# Changing a minibinder against a Rhizobium DUF982 protein

The target is a DUF982 domain-containing protein from Rhizobium.

Target sequence: MRIYAVRCDCFVSFTEEASDMDTRWRNVVLIACKRTASMQAIATTQQALHCLLTHWPIAEGAAYMRALQICEGVEAKRALADEAEAAFRDACDEAHITYDVVMPSGVVGA

Starting binder: QRLIRRIEFFLRQSKKMYAKVYRKYSEYVIKNAKEITEEELEKILEDLGKELEEVAKKYKDPNLEKLEDNYNIFKRILKELVKEKKSQ

Modelled complex:
Amino acid sequence: MRIYAVRCDCFVSFTEEASDMDTRWRNVVLIACKRTASMQAIATTQQALHCLLTHWPIAEGAAYMRALQICEGVEAKRALADEAEAAFRDACDEAHITYDVVMPSGVVGA
Amino acid sequence: QRLIRRIEFFLRQSKKMYAKVYRKYSEYVIKNAKEITEEELEKILEDLGKELEEVAKKYKDPNLEKLEDNYNIFKRILKELVKEKKSQ
């Protein structure tokens, strides 16, 4: 198995419309950003991965590494968006990030 | 800087035979981050992937999916580091 050749990232974007990274999570995770004193809404695996890679308050941790791996697994189609949401919330707990879990507008409990 | 600390953490979690390769490439990218074009960075990351594959074959590592995932995570970290350095 060739590492480079298995995941073609060429700008031919025909498979990008089916990307699981953009699949909406069941819930929106609202996190507090201490640096900007603002809230950030995380609703997709791509958004979570970006957040984990930029300005995350800790650089270490088992839950942090697991969240990165699961988010990457969603792109590789080996993990589900629900798993990424759960792993992201675990990483928030590890980093002592305050967050709320909210349902999208018009969705009731299901 | 948090991205450099993330690189260090990643290296500590990596198997020793891969960590040497990751360190070599990350040190080069960190040193040259302001000058590296996107095209040059992609070539550097391709070379990293090829070298990791060579190491995996040498040691007959059975966990190629984990290696691929970790390589992709590391690429994302290095790309963010270059983006951050260019904005400074």
């Amino acid at each position: 198995m060739r590492i480079y050749a298995v995941r073609c990232d060429c700008f031919v974007s025909f498979t990008e419309e089916a990307s699981d990274m953009d699949t909406r999570w069941r819930n929106v995770v609202l996190i507090a950003c201490k640096r900007t004193a603002s809230m950030q809404a995380i609703a997709t695996t791509q958004q979570a991965l970006h957040c984990l890679l930029t300005h995350w308050p800790i650089a270490e941790g088992a839950a942090y590494m697991r969240a990165l791996q699961i988010c990457e697994g969603v792109e590789a189609k080996r993990a589900l968006a629900d798993e990424a949401e759960a792993a992201f919330r675990d990483a928030c707990d590890e980093a002592h990030i305050t967050y709320d879990v909210v349902m999208p507008s018009g969705v009731v409990g299901a | 800087q948090r991205l450099i600390r993330r690189i260090e953490f990643f290296l500590r979690q990596s198997k020793k035979m891969y960590a040497k390769v990751y360190r070599k490439y990350s040190e080069y990218v960190i040193k040259n981050a302001k000058e590296i074009t996107e095209e040059e960075l992609e070539k550097i990351l391709e070379d990293l992937g090829k070298e990791l594959e060579e190491v995996a074959k040498k040691y007959k590592d059975p966990n190629l999916e984990k290696l691929e995932d970790n390589y992709n995570i590391f690429k994302r970290i290095l790309k963010e580091l270059v983006k951050e350095k260019k904005s400074q």

Every structure and binding effect here is a computational prediction, and none was measured.

## Round 1: F74M

Q: Is the F74M variant's predicted binding stronger or weaker?

A: Neither; about equal. Binder position 74, in helix 4, makes no lasting target contact as either aromatic phenylalanine or flexible methionine. Binder R6 and F9 gain contacts elsewhere, with no net benefit. The starting design remains the baseline.

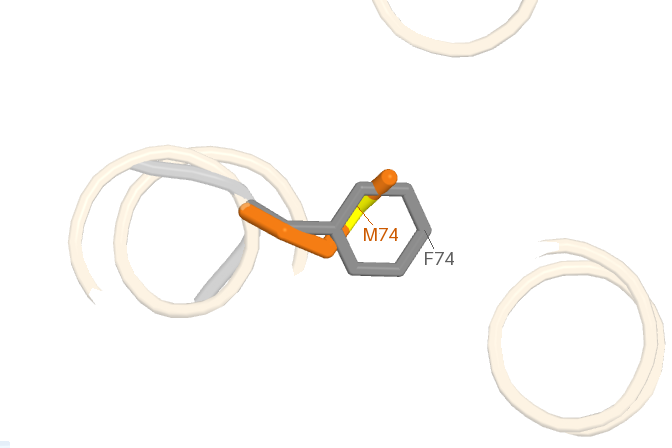
F74M, with no target residue close enough to draw; close-ups show the old side chain in gray, the new in orange and target residues in blue. In every panel, a dashed line is a polar contact in that particular model; only those that persist from model to model count as bonds in the text.

## Round 2: L64A and Y71F

Q: Does modelled binding survive L64A and Y71F intact?

A: No, it weakens. Neither helix 4 residue holds the target steadily beforehand, and afterwards the binder cannot be placed reliably. Shortening the leucine or removing the tyrosine hydroxyl might disturb the binder's own structure, but their effects cannot be separated. Both changes are dropped.

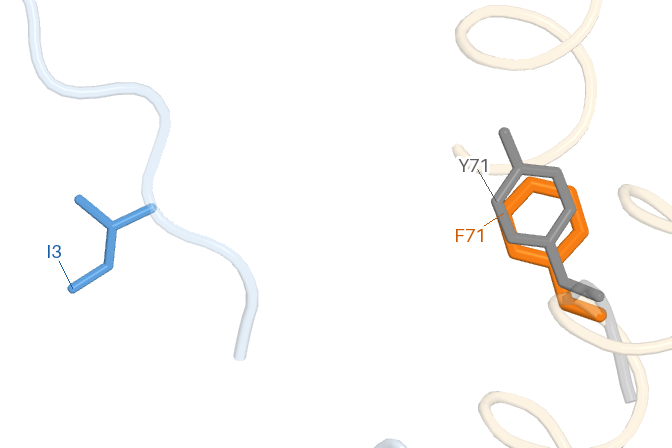
Y71F beside target I3.

## Round 3: E68H and R76Q

Q: How do E68H and R76Q alter predicted recognition of the target?

A: Recognition worsens. In the baseline's helix 4, E68 only grazes target R78, while R76 lies against target L49 and L53 and forms a salt bridge with E72. Glutamine is shorter and uncharged, so losing that double role is a plausible cause. However, E68H may contribute, and the variant's placement is uncertain. Neither change is kept.

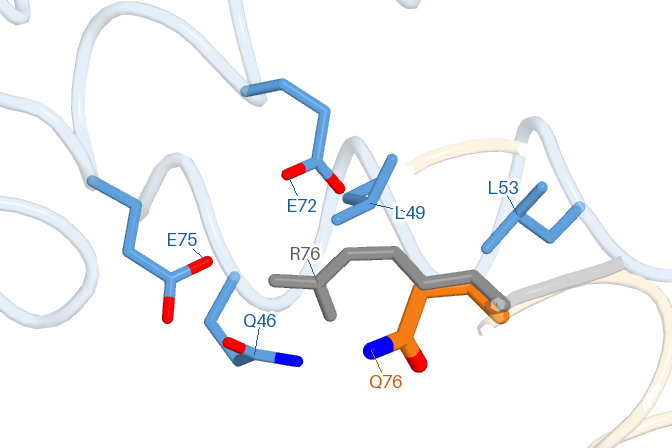
R76Q among target Q46, L49, L53, E72 and E75.

## Round 4: L64I

Q: Is the computed effect of L64I on affinity positive, negative or null?

A: Null. Binder L64 has no persistent target contact, and isoleucine preserves its size and hydrophobicity. The variant's position on the target is unreliable, so this tolerance is tentative. L64 stays.

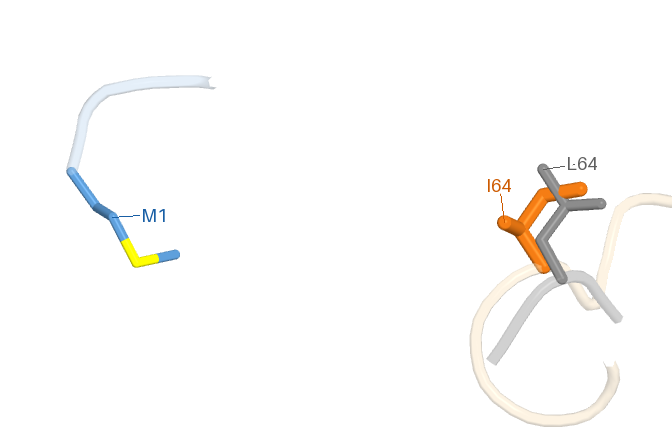
L64I near target M1.

## Round 5: F10L

Q: Does F10L help or hurt predicted binding, or is it neutral?

A: It helps. In binder helix 1, F10 only brushes target M65, whereas L10 settles against it. The smaller, branched side chain probably fits the methionine better than a rigid ring does. Binder R6 also gains a hydrogen bond to the target's L52 backbone and contact with L53, and F9 reaches target Y64. Those gains appeared in round 1 without benefit, which points to the M65 contact as the difference. F10L enters the baseline.

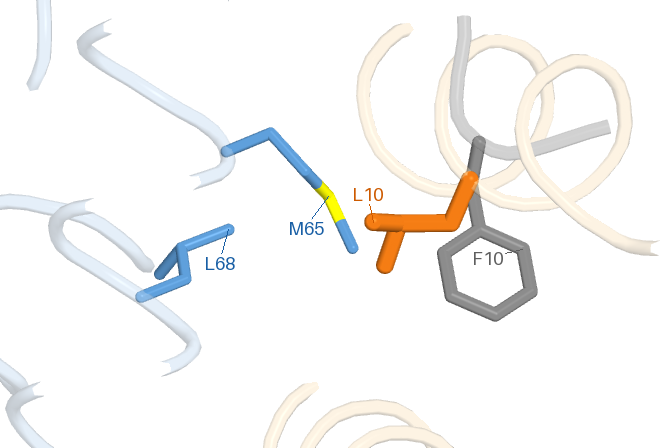
F10L with target M65 and L68.

## Round 6: K66D

Q: Does K66D confer improved recognition in the model?

A: Yes, recognition improves. Binder K66, in helix 4, skims target Q69, while aspartate finds no regular partner. The salt bridge between binder R12 and target E60 also disappears. These contacts do not explain the gain, though removing a positive charge here may be useful. K66D is carried forward.

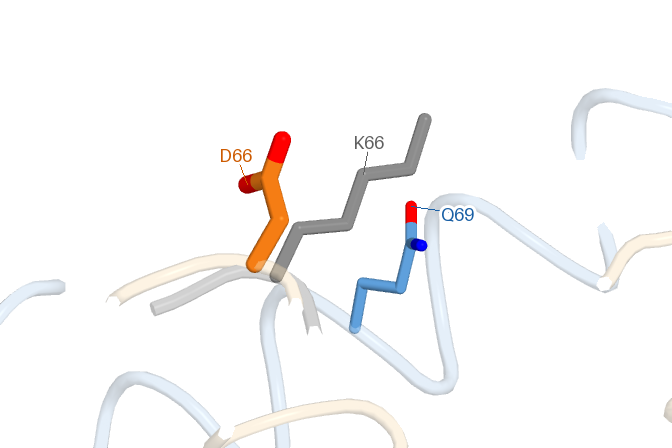
K66D near target Q69.

## Round 7: D66L and I77L

Q: With D66L and I77L, is binding expected to be stronger or weaker?

A: Stronger. Binder L66 makes slight contact with target Q69, which aspartate did not. Further along helix 4, position 77 rests on target L53 before and after. Binder R6 gains contact with target T54 and loses its bond to the L52 backbone. This round alone cannot divide the credit, and both changes join the baseline.

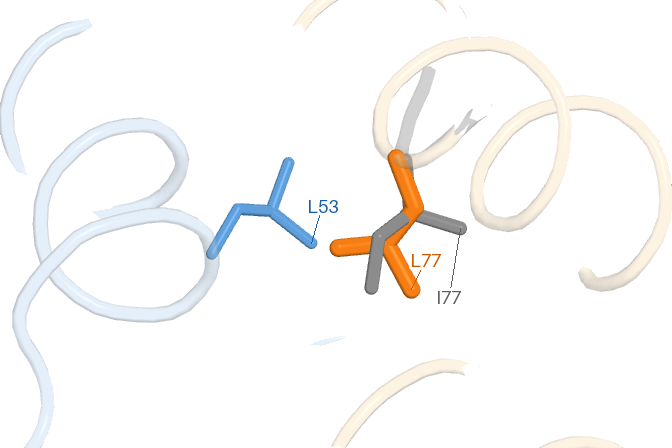
I77L against target L53.

## Round 8: L77I

Q: Does predicted binding survive L77I intact?

A: No, it weakens. This reversal keeps L66, so it isolates binder position 77. Both isomers meet target L53, but with isoleucine, binder R6 loses target T54. Leucine branches farther from the backbone and favors helices more, which may seat the binder better on this hydrophobic patch. L77 is retained.

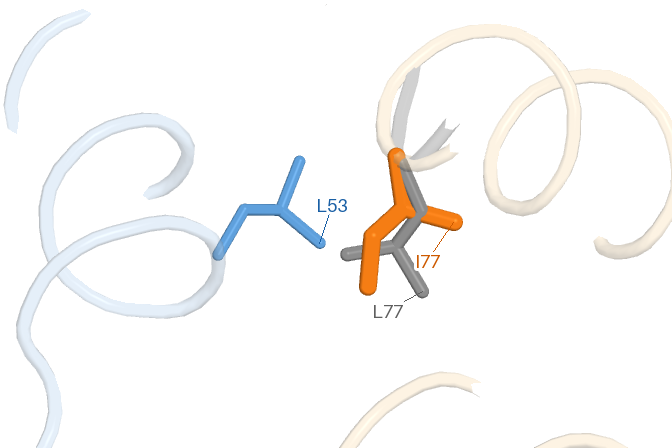
L77I against target L53.

## Round 9: S26A

Q: How does S26A alter modelled recognition?

A: Recognition is unchanged. Alanine generally suits a helix better than serine, but neither engages the target from this site in binder helix 2. The baseline keeps S26.

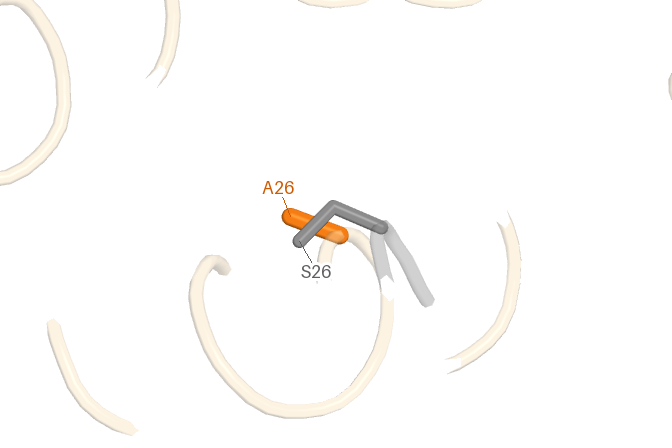
S26A, with no target residue near enough to show.

## Round 10: R12P

Q: Is the predicted effect of R12P on affinity positive, negative or null?

A: Strongly negative. Binder R12 only grazes target A59, and proline has no stable contact, so little is lost directly. The damage shows elsewhere in helix 1: R6 loses target T54, and F9 loses target Y64 and M65. Proline lacks the backbone hydrogen needed for helical bonding and probably distorts the helix that presents these residues. The change is discarded.

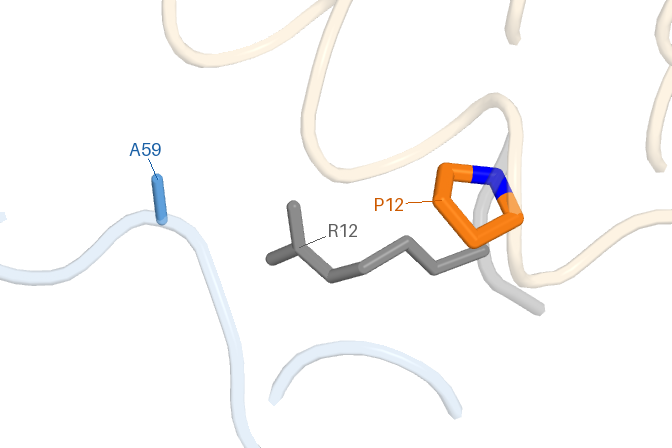
R12P near target A59.

## Round 11: Y71W

Q: In the prediction, does Y71W help, hurt or make no difference?

A: It makes no difference. Binder Y71 lightly touches target I3, and the larger tryptophan keeps no consistent contact. Binder D69 also comes close to target E72, a meeting of like charges, without an evident net penalty. Y71 stays.

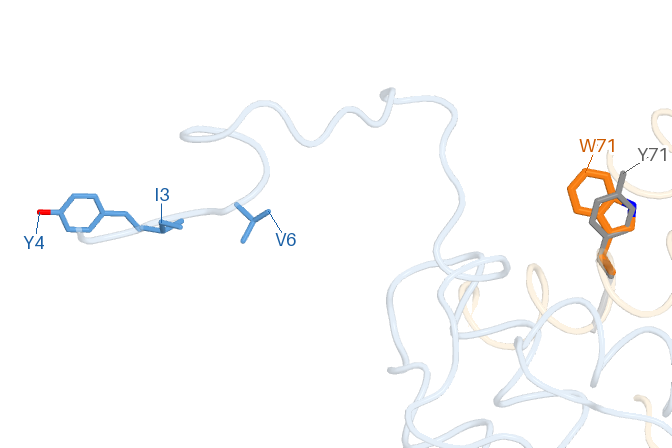
Y71W with target I3, Y4 and V6.

## Round 12: L66I

Q: Does L66I confer better computed recognition?

A: No; recognition is unaffected. Both isomers just reach target Q69. Unlike position 77, binder position 66 seems too loosely engaged for branching to matter. The baseline keeps L66.

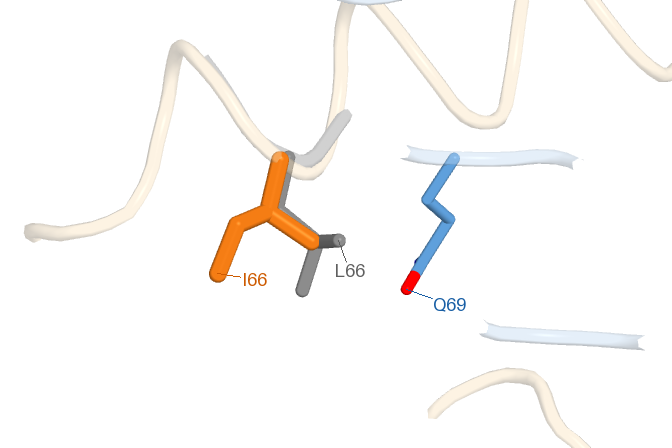
L66I near target Q69.

## Round 13: R2K

Q: Is the R2K variant's modelled binding stronger or weaker?

A: Neither; about equal. At the start of binder helix 1, arginine brushes target H55, and lysine brushes W56 and P57 instead. Both are long and positively charged, and neither gains a firm hold. The change is not adopted.

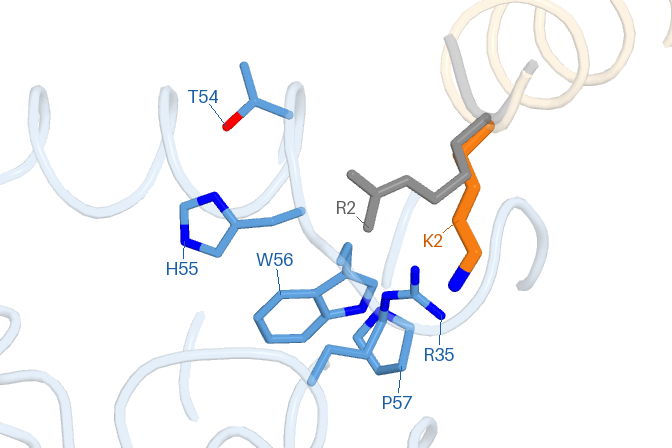
R2K near target H55, W56 and P57.

## Round 14: R2M

Q: Does predicted binding survive R2M intact?

A: Yes, and it improves. Where arginine only skimmed target H55, methionine lies against target I58 and A59. An uncharged, hydrophobic chain plausibly suits this nonpolar stretch of loop better than arginine or lysine. Binder F9 also gains contact with target G61, and R12 recovers its salt bridge with target E60. R2M enters the baseline.

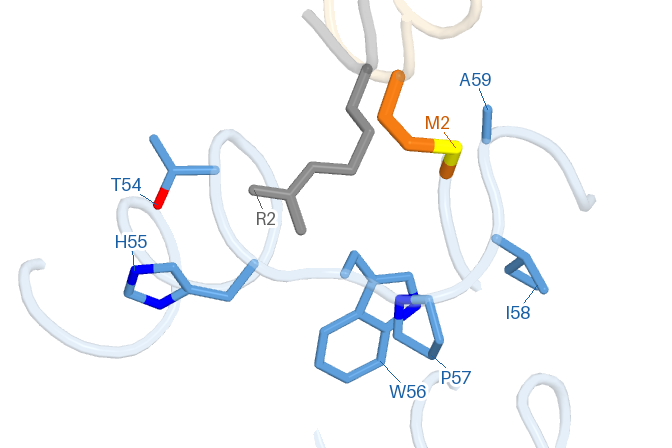
R2M beside target residues T54 through A59.

## Round 15: E8K

Q: How does E8K alter computed recognition?

A: Recognition is unchanged. The charge reverses in binder helix 1, but neither side chain has a steady partner on the target. Neighboring F9 loses target G61 at no apparent cost. E8 remains.

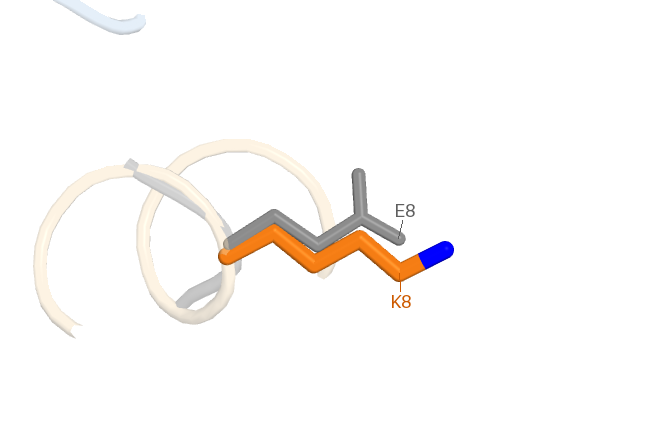
E8K, with no target residue within drawing range.

## Round 16: L78F

Q: Is the expected effect of L78F on affinity positive, negative or null?

A: Null. Neither residue engages the target from binder position 78 in helix 4. Elsewhere, binder R6 gains a hydrogen bond to target Y64 but loses its side-on contact with W56. At target E72, binder R76 adds close contact while N72 loses a hydrogen bond. These shifts may cancel, and L78 stays.

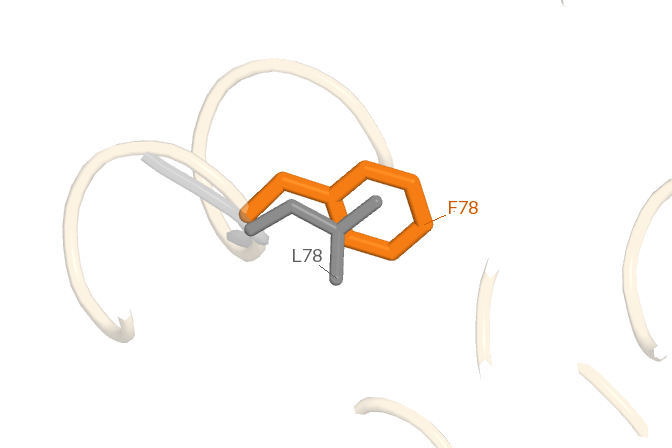
L78F, with no target residue close enough to appear.

## Round 17: S87A

Q: For modelled binding, is S87A helpful, harmful or neutral?

A: Neutral. Position 87 sits at the binder's far end, and makes no lasting target contact with or without its hydroxyl. The baseline is unchanged.

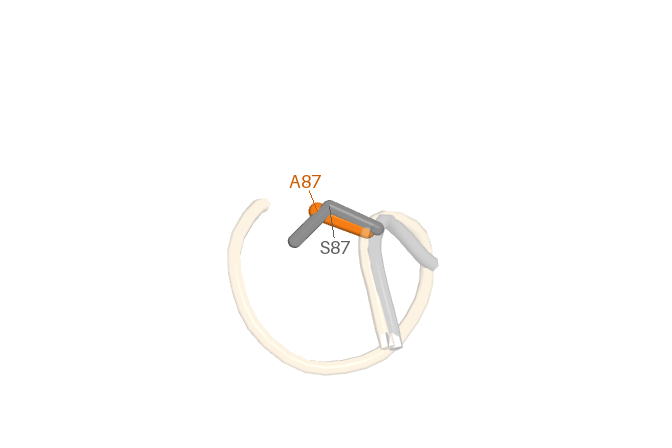
S87A, with no nearby target residue to draw.

## Round 18: E80V

Q: Does E80V confer improved predicted recognition?

A: No; recognition is unaffected. Glutamate and valine both rest against target T54 from binder helix 4, suggesting that this contact needs no charge. Binder M2 loses target I58 without a clear penalty. E80 is kept.

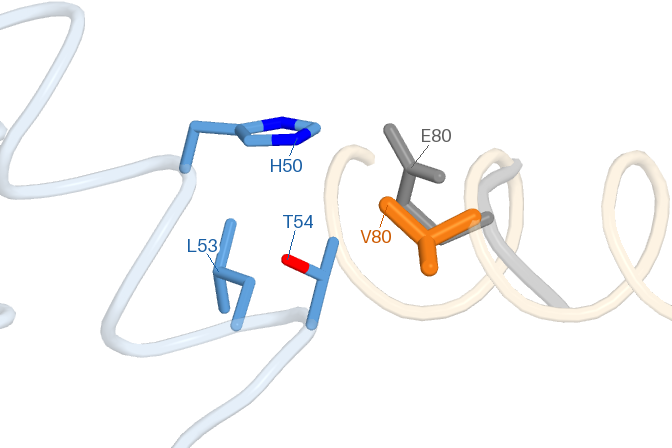
E80V with target H50, L53 and T54.

## What this target wants

The best design is the baseline from round 14, carrying R2M, F10L, K66L and I77L. Its predicted binding is far better than the starting design's, and its interface is modelled with confidence.

Final binder: QMLIRRIEFLLRQSKKMYAKVYRKYSEYVIKNAKEITEEELEKILEDLGKELEEVAKKYKDPNLELLEDNYNIFKRLLKELVKEKKSQ

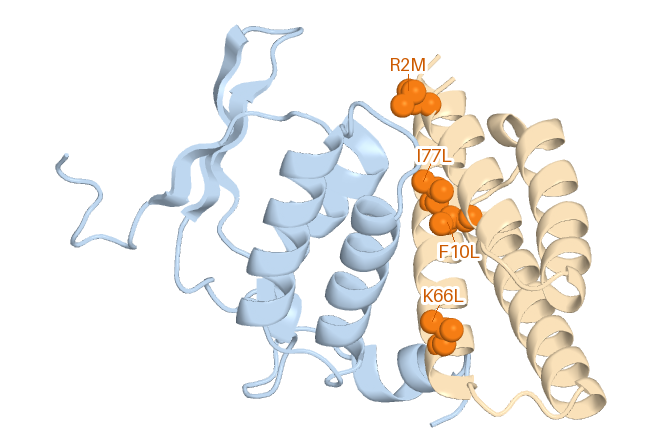
The final complex, with the target pale blue, the binder pale orange and side chains that differ from the start as orange spheres.

The predictions favor an interface carried mainly by binder helices 1 and 4, with well-fitted hydrophobic side chains at three sites: methionine at 2 against target I58 and A59, leucine at 10 against M65, and leucine at 77 against L53.

Several other contacts appear central, though none was tested alone. Binder R6 donates hydrogen bonds to the target backbone at L53 and W56, and aromatic F9 covers target A59 through G61, Y64 and M65. Binder I73 meets target L68, Q69 and E72, while R76 combines nonpolar contact with a salt bridge to target E72. Acidic binder E65 and D69 pair with target R78, and N70 and N72 hydrogen-bond to target Q69 and E72, respectively. In the final model, binder K50, E53, L67, E68 and Y71 also meet the target's N-terminal residues.

Binder positions 8, 26, 74, 78, 80 and 87 tolerate the substitutions tried, and 66 accepts leucine or isoleucine. Above all, the predictions argue against proline within helix 1. They also disfavor the paired changes L64A with Y71F and E68H with R76Q, a positive charge at 2, lysine at 66, phenylalanine at 10 and isoleucine at 77.